# Mutating a nanobody against a Bacillales helix-turn-helix regulator

The target was a helix-turn-helix transcriptional regulator from Bacillales, or possibly one domain of it. The binder was a 121-residue nanobody, numbered sequentially rather than by an antibody scheme. Every structure and outcome here was computed, and none was measured.

Target sequence: MRKWAEVKTSIESISDDRKKELEYLVGIVTVIREKRKQLGWTQQELAEKAGLKQSAIARLEGAAAIPSSTTMFKVAIALGLKIKLVEQED

Starting nanobody: QVQLQESGGGLVQAGGSLRLSCAASGTDVSRNFNGWYRQAPGKEREFVAAIISARIEIYADSVKGRFTISRDNAKNTVYLQMNSLKPEDTAVYYCAVFEYGEGPLDVTAYWGQGTQVTVSS

The predicted pose of the binder on its target:
Amino acid sequence: MRKWAEVKTSIESISDDRKKELEYLVGIVTVIREKRKQLGWTQQELAEKAGLKQSAIARLEGAAAIPSSTTMFKVAIALGLKIKLVEQED
Amino acid sequence: QVQLQESGGGLVQAGGSLRLSCAASGTDVSRNFNGWYRQAPGKEREFVAAIISARIEIYADSVKGRFTISRDNAKNTVYLQMNSLKPEDTAVYYCAVFEYGEGPLDVTAYWGQGTQVTVSS
């Protein structure tokens, strides 16, 4: 059985694109959660304002699954956030 | 030891511009996501802008179109360009760096000491 450190390094090396996708998700989720807390809203209140079930907010904030683009935009609109995608240059 | 130092604040007339800088040490801004927050007297700290891996920018509605977040990875520095400033933008502006831990949900926030921006009418 390989040690976790060896497995982590191998996974990190093989899945650079997957790691970046996860980093994007975690970054967006962090901003969303902090904005909800800043407004003093519960997950249920955010869900109601976004037209979603509370469980969808809980899954989004827990980074349990990649949300649909519709879910992401509904949440951003409810929180008063604008998300801009930019082309990355190396 | 992670340290963040904001600069570029000051007094400016309404309609003017300022560029804030946040020089980081002890962490690599290119491997993390970065943000700007602000706190006006008597109010809670509020989100202004964030940049995630140079591909995603997020802005509060109140600043969209007027403020632009950016970073210079070679200088390990995050910027906030503030145009068309209004008196309601008066606040202490804080730089934030969010470091990923070993797991994707393991995020640690580091904050600067802040720089004052005052917009006179």
């Amino acid at each position: 059985m390989r040690k976790w450190a060896e497995v982590k390094t191998s996974i990190e090396s093989i899945s650079d694109d997957r790691k970046k996708e996860l980093e994007y998700l975690v970054g967006i989720v962090t901003v969303i959660r902090e904005k909800r807390k800043q407004l003093g809203w519960t997950q249920q209140e955010l869900a109601e304002k976004a037209g979603l079930k509370q469980s969808a907010i809980a899954r989004l904030e827990g980074a349990a699954a990649i949300p649909s683009s519709t879910t992401m935009f509904k949440v951003a609109i409810a929180l008063g956030l604008k998300i801009k995608l930019v082309e990355q240059e190396d | 030891q992670v340290q963040l130092q904001e600069s570029g604040g000051g007094l400016v007339q309404a309609g003017g511009s300022l560029r804030l800088s946040c020089a980081a040490s002890g962490t690599d801004v290119s491997r993390n996501f970065n943000g700007w927050y602000r706190q006006a007297p008597g109010k809670e700290r509020e989100f202004v802008a964030a940049i995630i891996s140079a591909r995603i920018e997020i802005y509060a509605d109140s600043v969209k179109g007027r403020f632009t977040i950016s970073r210079d990875n070679a200088k390990n520095t995050v910027y906030l360009q503030m145009n068309s400033l209004k008196p309601e933008d008066t606040a202490v502006y804080y730089c934030a760096v969010f470091e990923y831990g070993e797991g994707p949900l393991d995020v640690t926030a580091y904050w600067g000491q802040g720089t004052q921006v005052t917009v006179s009418s």

The site centred on a target helix bearing Y24, G27, I28 and V31, and a target strand running from L81 to L85. The nanobody's CDR2 packed against the helix and paired with the strand through backbone hydrogen bonds, while CDR1, CDR3 and the framework added contacts around it. Each candidate carried mutations to the current lead, the best design so far, which was initially the starting nanobody.

## D28S/I56L/E102G

The binder's I56 in CDR2 packed against target Y24, I28 and L85. Its D28 in CDR1 had no steady contact, and E102 in CDR3 only grazed target K8. The candidate's predicted interface was worse than the current lead's.

L56 kept only target I28, and neither S28 nor G102 made steady contact. In CDR3, Y100 also lost its packing on target E23, and L105 on target A63. Leucine's different branching may have fitted less well, though the three mutations could not be separated.

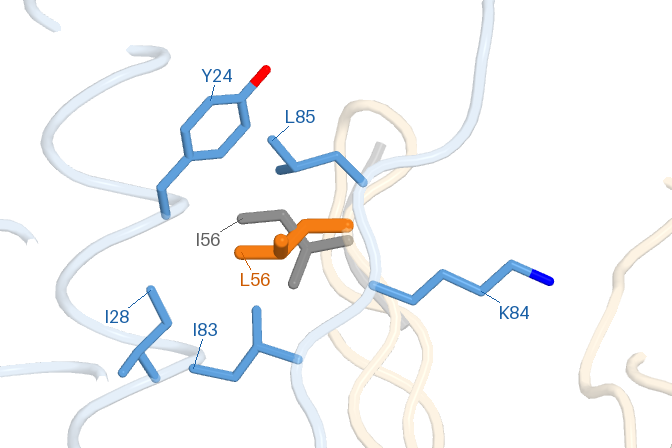
I56L is shown with target Y24, I28 and L85, with the old side chain gray, the new one orange and target residues blue. Only one of the repeated predictions is pictured each time, with dashes for its possible hydrogen bonds; a bond that most other predictions lack is treated as absent in the text.

## A50W

A50 in CDR2 lightly brushed target V31. Checked in silico, A50W looked like a large downgrade. No reliable pose emerged, plausibly because tryptophan's double ring needed more room than the helix allowed.

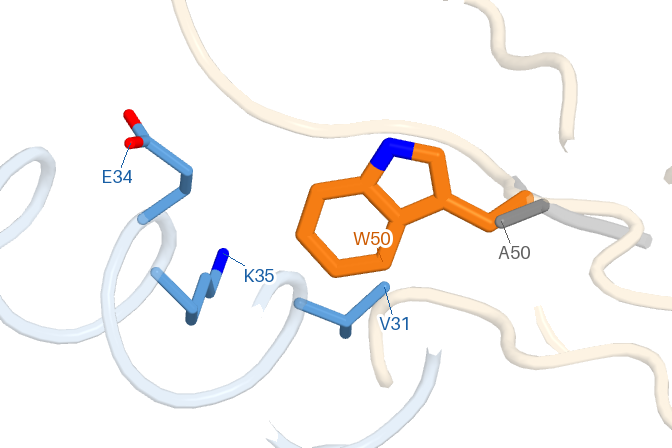
A50W is shown with target V31, E34 and K35.

## E57K/F98I

E57 in CDR2 made a backbone hydrogen bond with target K84 and packed against V86, while F98 in CDR3 grazed target T30. Modelling suggested that the pair greatly hindered recognition. The complex could not be placed with confidence. A lysine beside target K84 may have been repelled, but losing the aromatic ring could also have mattered.

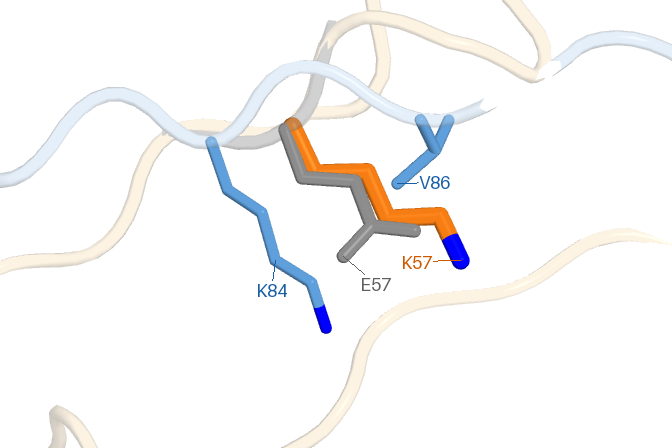
E57K, overlaid on the earlier design's pose, is shown with target K84 and V86.

## I58L/Y100H

I58 in CDR2 sat among target I28, V31, L81 and I83. Y100 in CDR3 packed against target E23 and V26 and hydrogen-bonded to the E23 backbone. Judged against the current lead, the candidate was predicted to bind far less well. Its pose was uncertain. Leucine may have misfitted the hydrophobic cluster, or the shorter histidine may have missed the hydrogen bond.

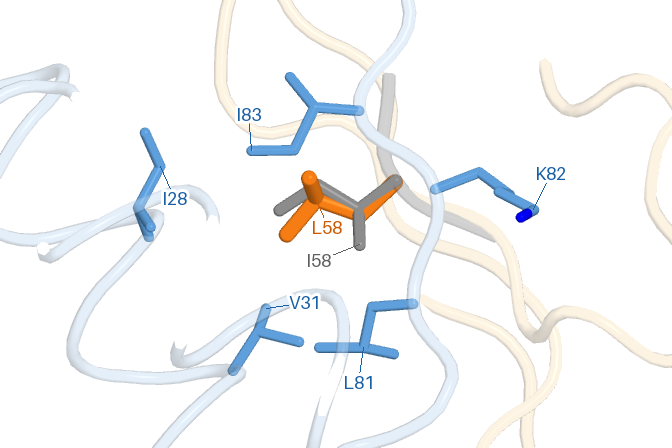
I58L is shown with target I28, V31, L81 and I83.

## S53R/A54L/Y100P

In CDR2, S53 rested on target Y24 and A54 on target Q88, while Y100 held target E23 and V26. The computed interface was far worse than the current lead's, with no dependable pose. Proline removed tyrosine's ring and hydroxyl, and the two larger side chains may have crowded CDR2.

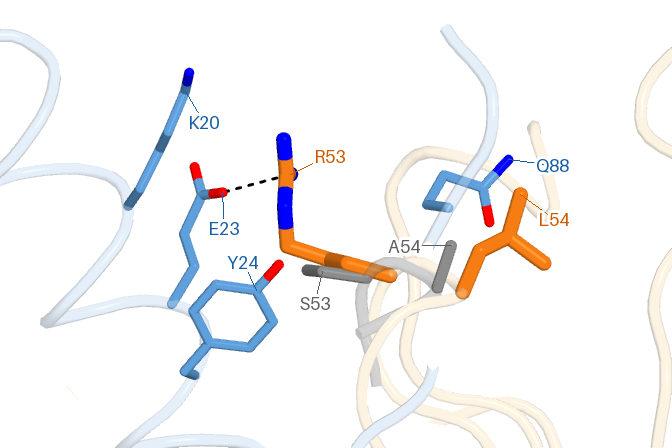
S53R/A54L is shown with target E23, Y24 and Q88.

## S53D/E57D/L105R

S53 touched target Y24, E57 lay along target K84 and V86, and L105 in CDR3 packed against target G62 and A63. In silico, this looked like a major step backward. No convincing complex formed. Aspartate near target E23 and arginine on a small nonpolar patch were both possible causes.

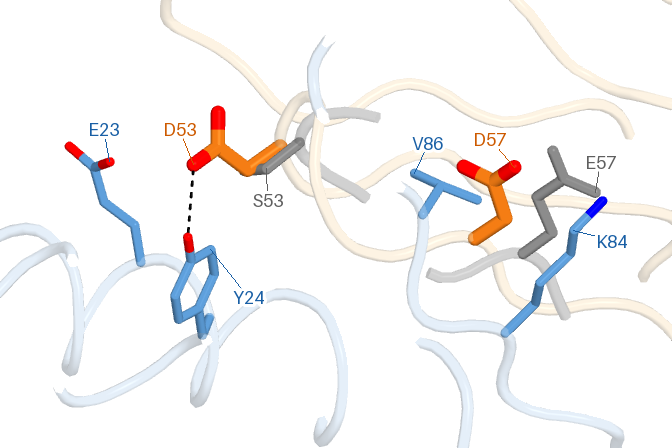
S53D/E57D is shown with target E23, Y24, K84 and V86.

## F33Y

F33 in CDR1 lay against target G27 and T30. The model suggested that F33Y severely impaired recognition, and it found no trustworthy pose. Glycine lets a ring approach a helix closely, so there may have been no space or hydrogen-bond partner for the added hydroxyl.

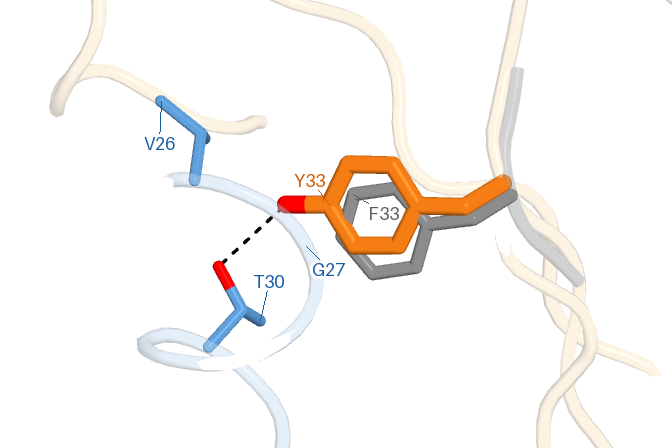
F33Y is shown with target V26, G27 and T30.

## N34M

The binder's N34 in CDR1 had no steady target contact. Relative to the current lead, N34M gave greatly diminished predicted binding and an unresolved pose. The contacts did not explain this, although an effect on the nanobody's own loop was conceivable.

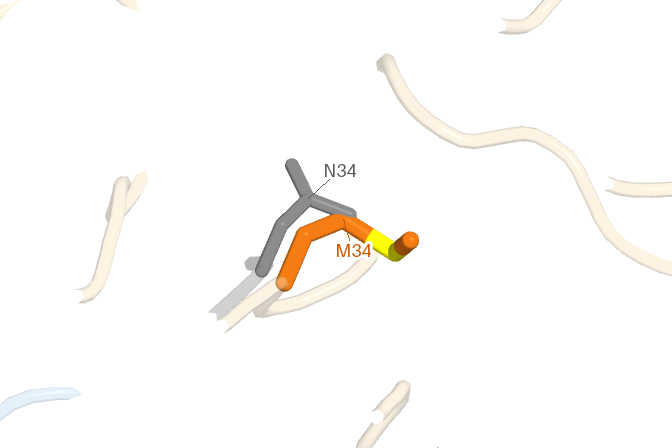
N34M is shown with no target residue close enough to draw.

## I52V

I52 in CDR2 packed against target Y24, G27 and I28. With I52V, the predicted interface fell far below the current lead's. The pose became unreliable after the loss of just one carbon, suggesting that this spot needed to be filled precisely.

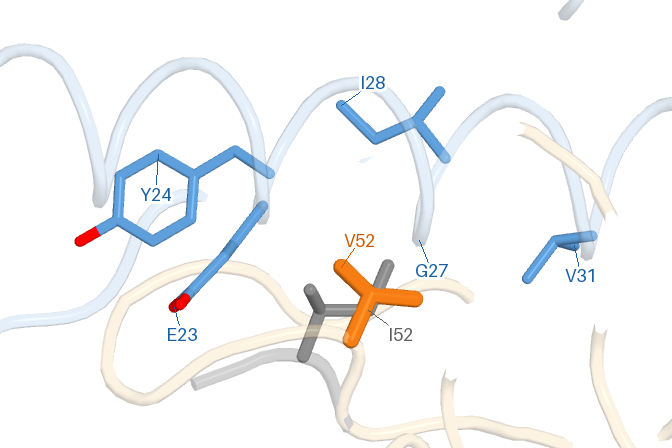
I52V is shown with target Y24, G27 and I28.

## I56R/L105F

I56 contacted target Y24, I28 and L85, and L105 contacted target G62 and A63. Checked computationally, the pair looked like a steep downgrade, without a credible pose. Burying arginine's charge among hydrophobic side chains could have been costly, though the bulkier phenylalanine may have contributed.

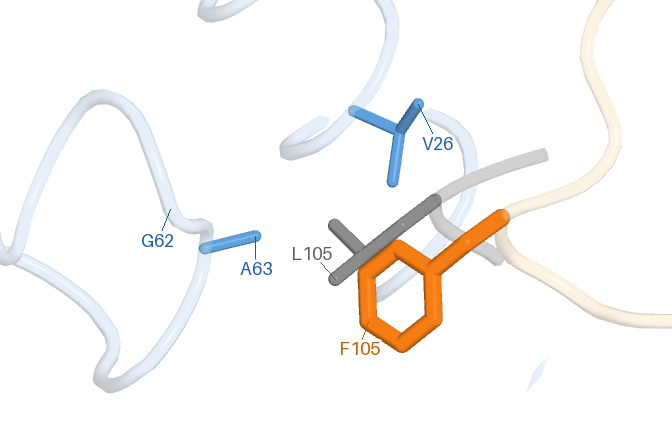
L105F, overlaid on the earlier design's pose, is shown with target V26, G62 and A63.

## F33L/S53T/A54N

F33 covered target G27 and T30, S53 met target Y24, and A54 met target Q88. Modelling suggested that these mutations hindered recognition.

L33 kept target G27 but exchanged T30 for V31. T53 stayed on target Y24, while N54 only skimmed target V86 and Q88. The binder's Y100 lost both its hydrogen bond and its packing with target E23, so a small shift along the helix may have caused the decline.

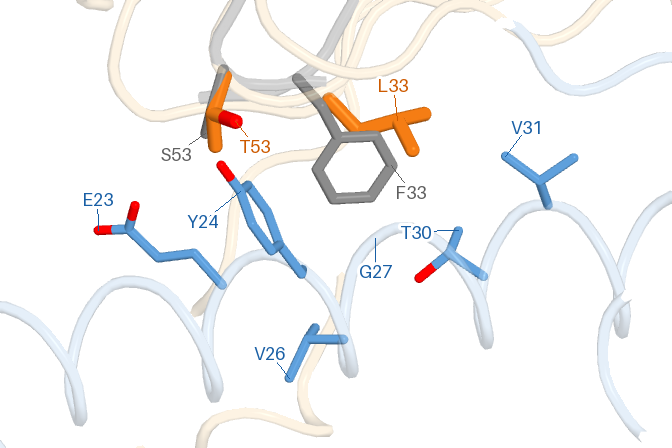
F33L/S53T is shown with target Y24, G27, T30 and V31.

## Y100N/L105F

These CDR3 mutations replaced the tyrosine on target E23 and V26 and the leucine on target G62 and A63. Against the current lead, the candidate was expected to bind less well, and its pose was in doubt. Asparagine probably lacked tyrosine's reach, but neither mutation was tested alone.

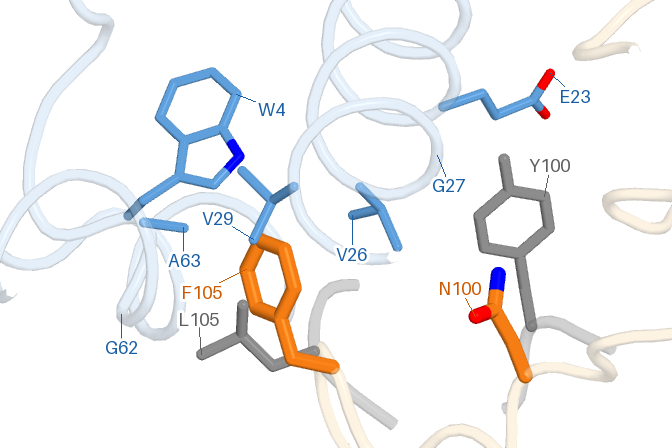
Y100N/L105F is shown with target E23, V26, G62 and A63.

## I52F/R55A/I56V

In CDR2, I52 and I56 shared target Y24 and I28. R55 packed against and hydrogen-bonded to target Y24 and Q88, and paired with the V86 backbone. The modelled interface was much worse than the current lead's, with no settled pose. Enlarging one isoleucine, shrinking the other and removing arginine's side-chain bonds could each have disrupted the fit.

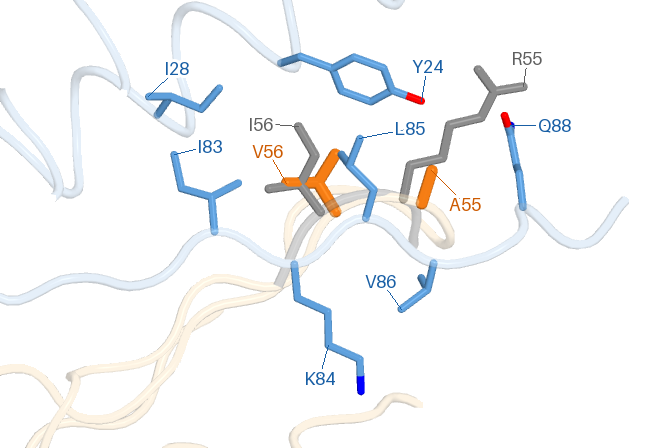
R55A/I56V is shown with target Y24, I28, L85 and Q88.

## A54P

A54 in CDR2 packed against target Q88. In silico, A54P looked like an upgrade, and it became the current lead.

P54 only brushed target Y24 and V86, so added contact did not explain the gain. Proline restricts the backbone and may have held the CDR2 turn in a suitable shape.

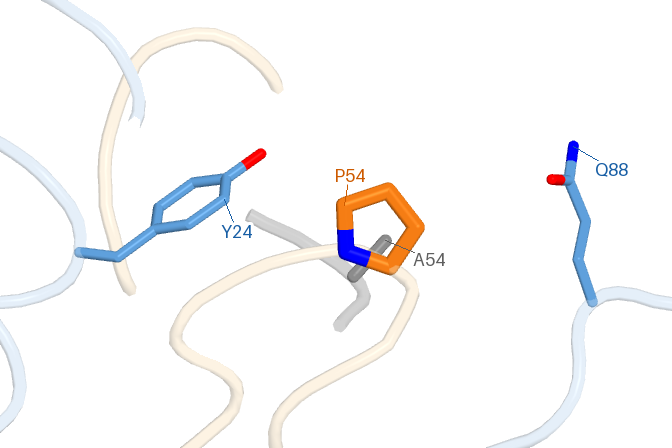
A54P is shown with target Y24 and Q88.

## E57V/Y59H

In CDR2, E57 paired with the target K84 backbone and touched V86. Y59 paired with the target K82 backbone and packed against K84. The model suggested that the mutations sharply weakened recognition, leaving no reliable pose. Both could in principle keep their backbone bonds, so altered side-chain packing along the strand was a possible cause.

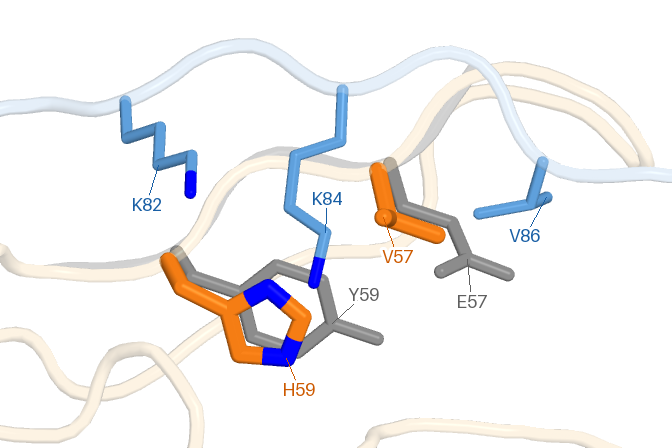
E57V/Y59H is shown with target K82, K84 and V86.

## R31K/A109K

Neither the binder's R31 in CDR1 nor its A109 in CDR3 touched the target steadily. Judged against the current lead, the pair conferred improved predicted binding and was carried forward with A54P.

K31 still made no steady contact, but K109 formed a salt bridge with target E34. That charge pairing was the likeliest explanation, although A109K was not tested alone.

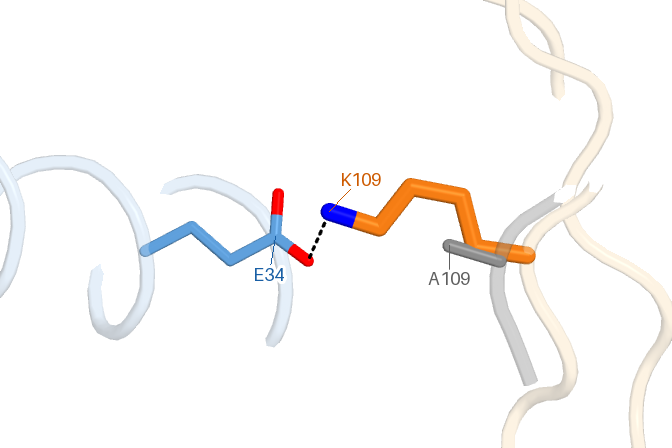
A109K is shown with target E34.

## E57L/F98Y/P104I

E57 lay along target K84 and V86. In the current lead's CDR3, F98 packed against target T30 and E34, and P104 against target W4. The predicted interface was better than the current lead's, and all three mutations were kept.

L57 retained the backbone bond and packed against both target K84 and V86. Y98 added a hydrogen bond to target E34, I104 reached target R2, W4 and V7, and I56 regained contact with target L85. Any of these could have helped. The earlier lysine, aspartate and valine at 57 all came with other mutations, so the preference there remained tentative.

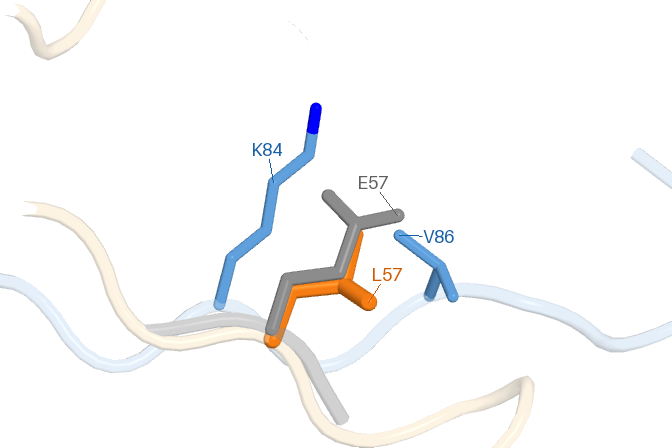
E57L is shown with target K84 and V86.

## The final design

The best design combined R31K/A54P/E57L/F98Y/P104I/A109K. It was predicted to bind far better than the starting nanobody, with a confidently modelled interface.

Final nanobody: QVQLQESGGGLVQAGGSLRLSCAASGTDVSKNFNGWYRQAPGKEREFVAAIISPRILIYADSVKGRFTISRDNAKNTVYLQMNSLKPEDTAVYYCAVYEYGEGILDVTKYWGQGTQVTVSS

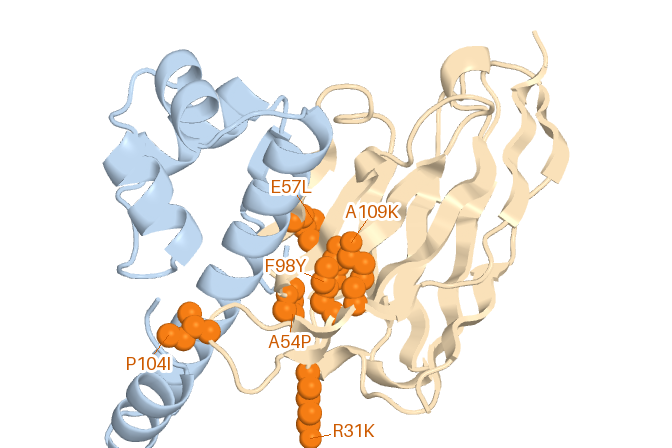
The final complex is shown with the target pale blue, the binder pale orange and the side chains that differ from the start as orange spheres.

## What the predictions favored against this target

The predictions favored an intact hydrophobic core: binder I52, I56 and I58 around target I28, F33 over target G27, and framework F47 on target V31 and L81. Backbone bonds from binder positions 55, 57, 59 and 61 ran along the target's G80 to V86 stretch. Every lead also kept Y100 on target E23 and V26, and L105 on target G62 and A63.

Predicted gains came around this core. They favored proline at binder position 54 and, with less certain individual credit, lysine at 109 and tyrosine at 98 facing target E34, leucine at 57 on the strand, and isoleucine at 104 near target W4.

The clearest things to avoid in these models were tryptophan at binder position 50, tyrosine at 33, valine at 52 and methionine at 34. Combined mutations also argued, less firmly, against adding charge at nonpolar contacts or replacing Y100.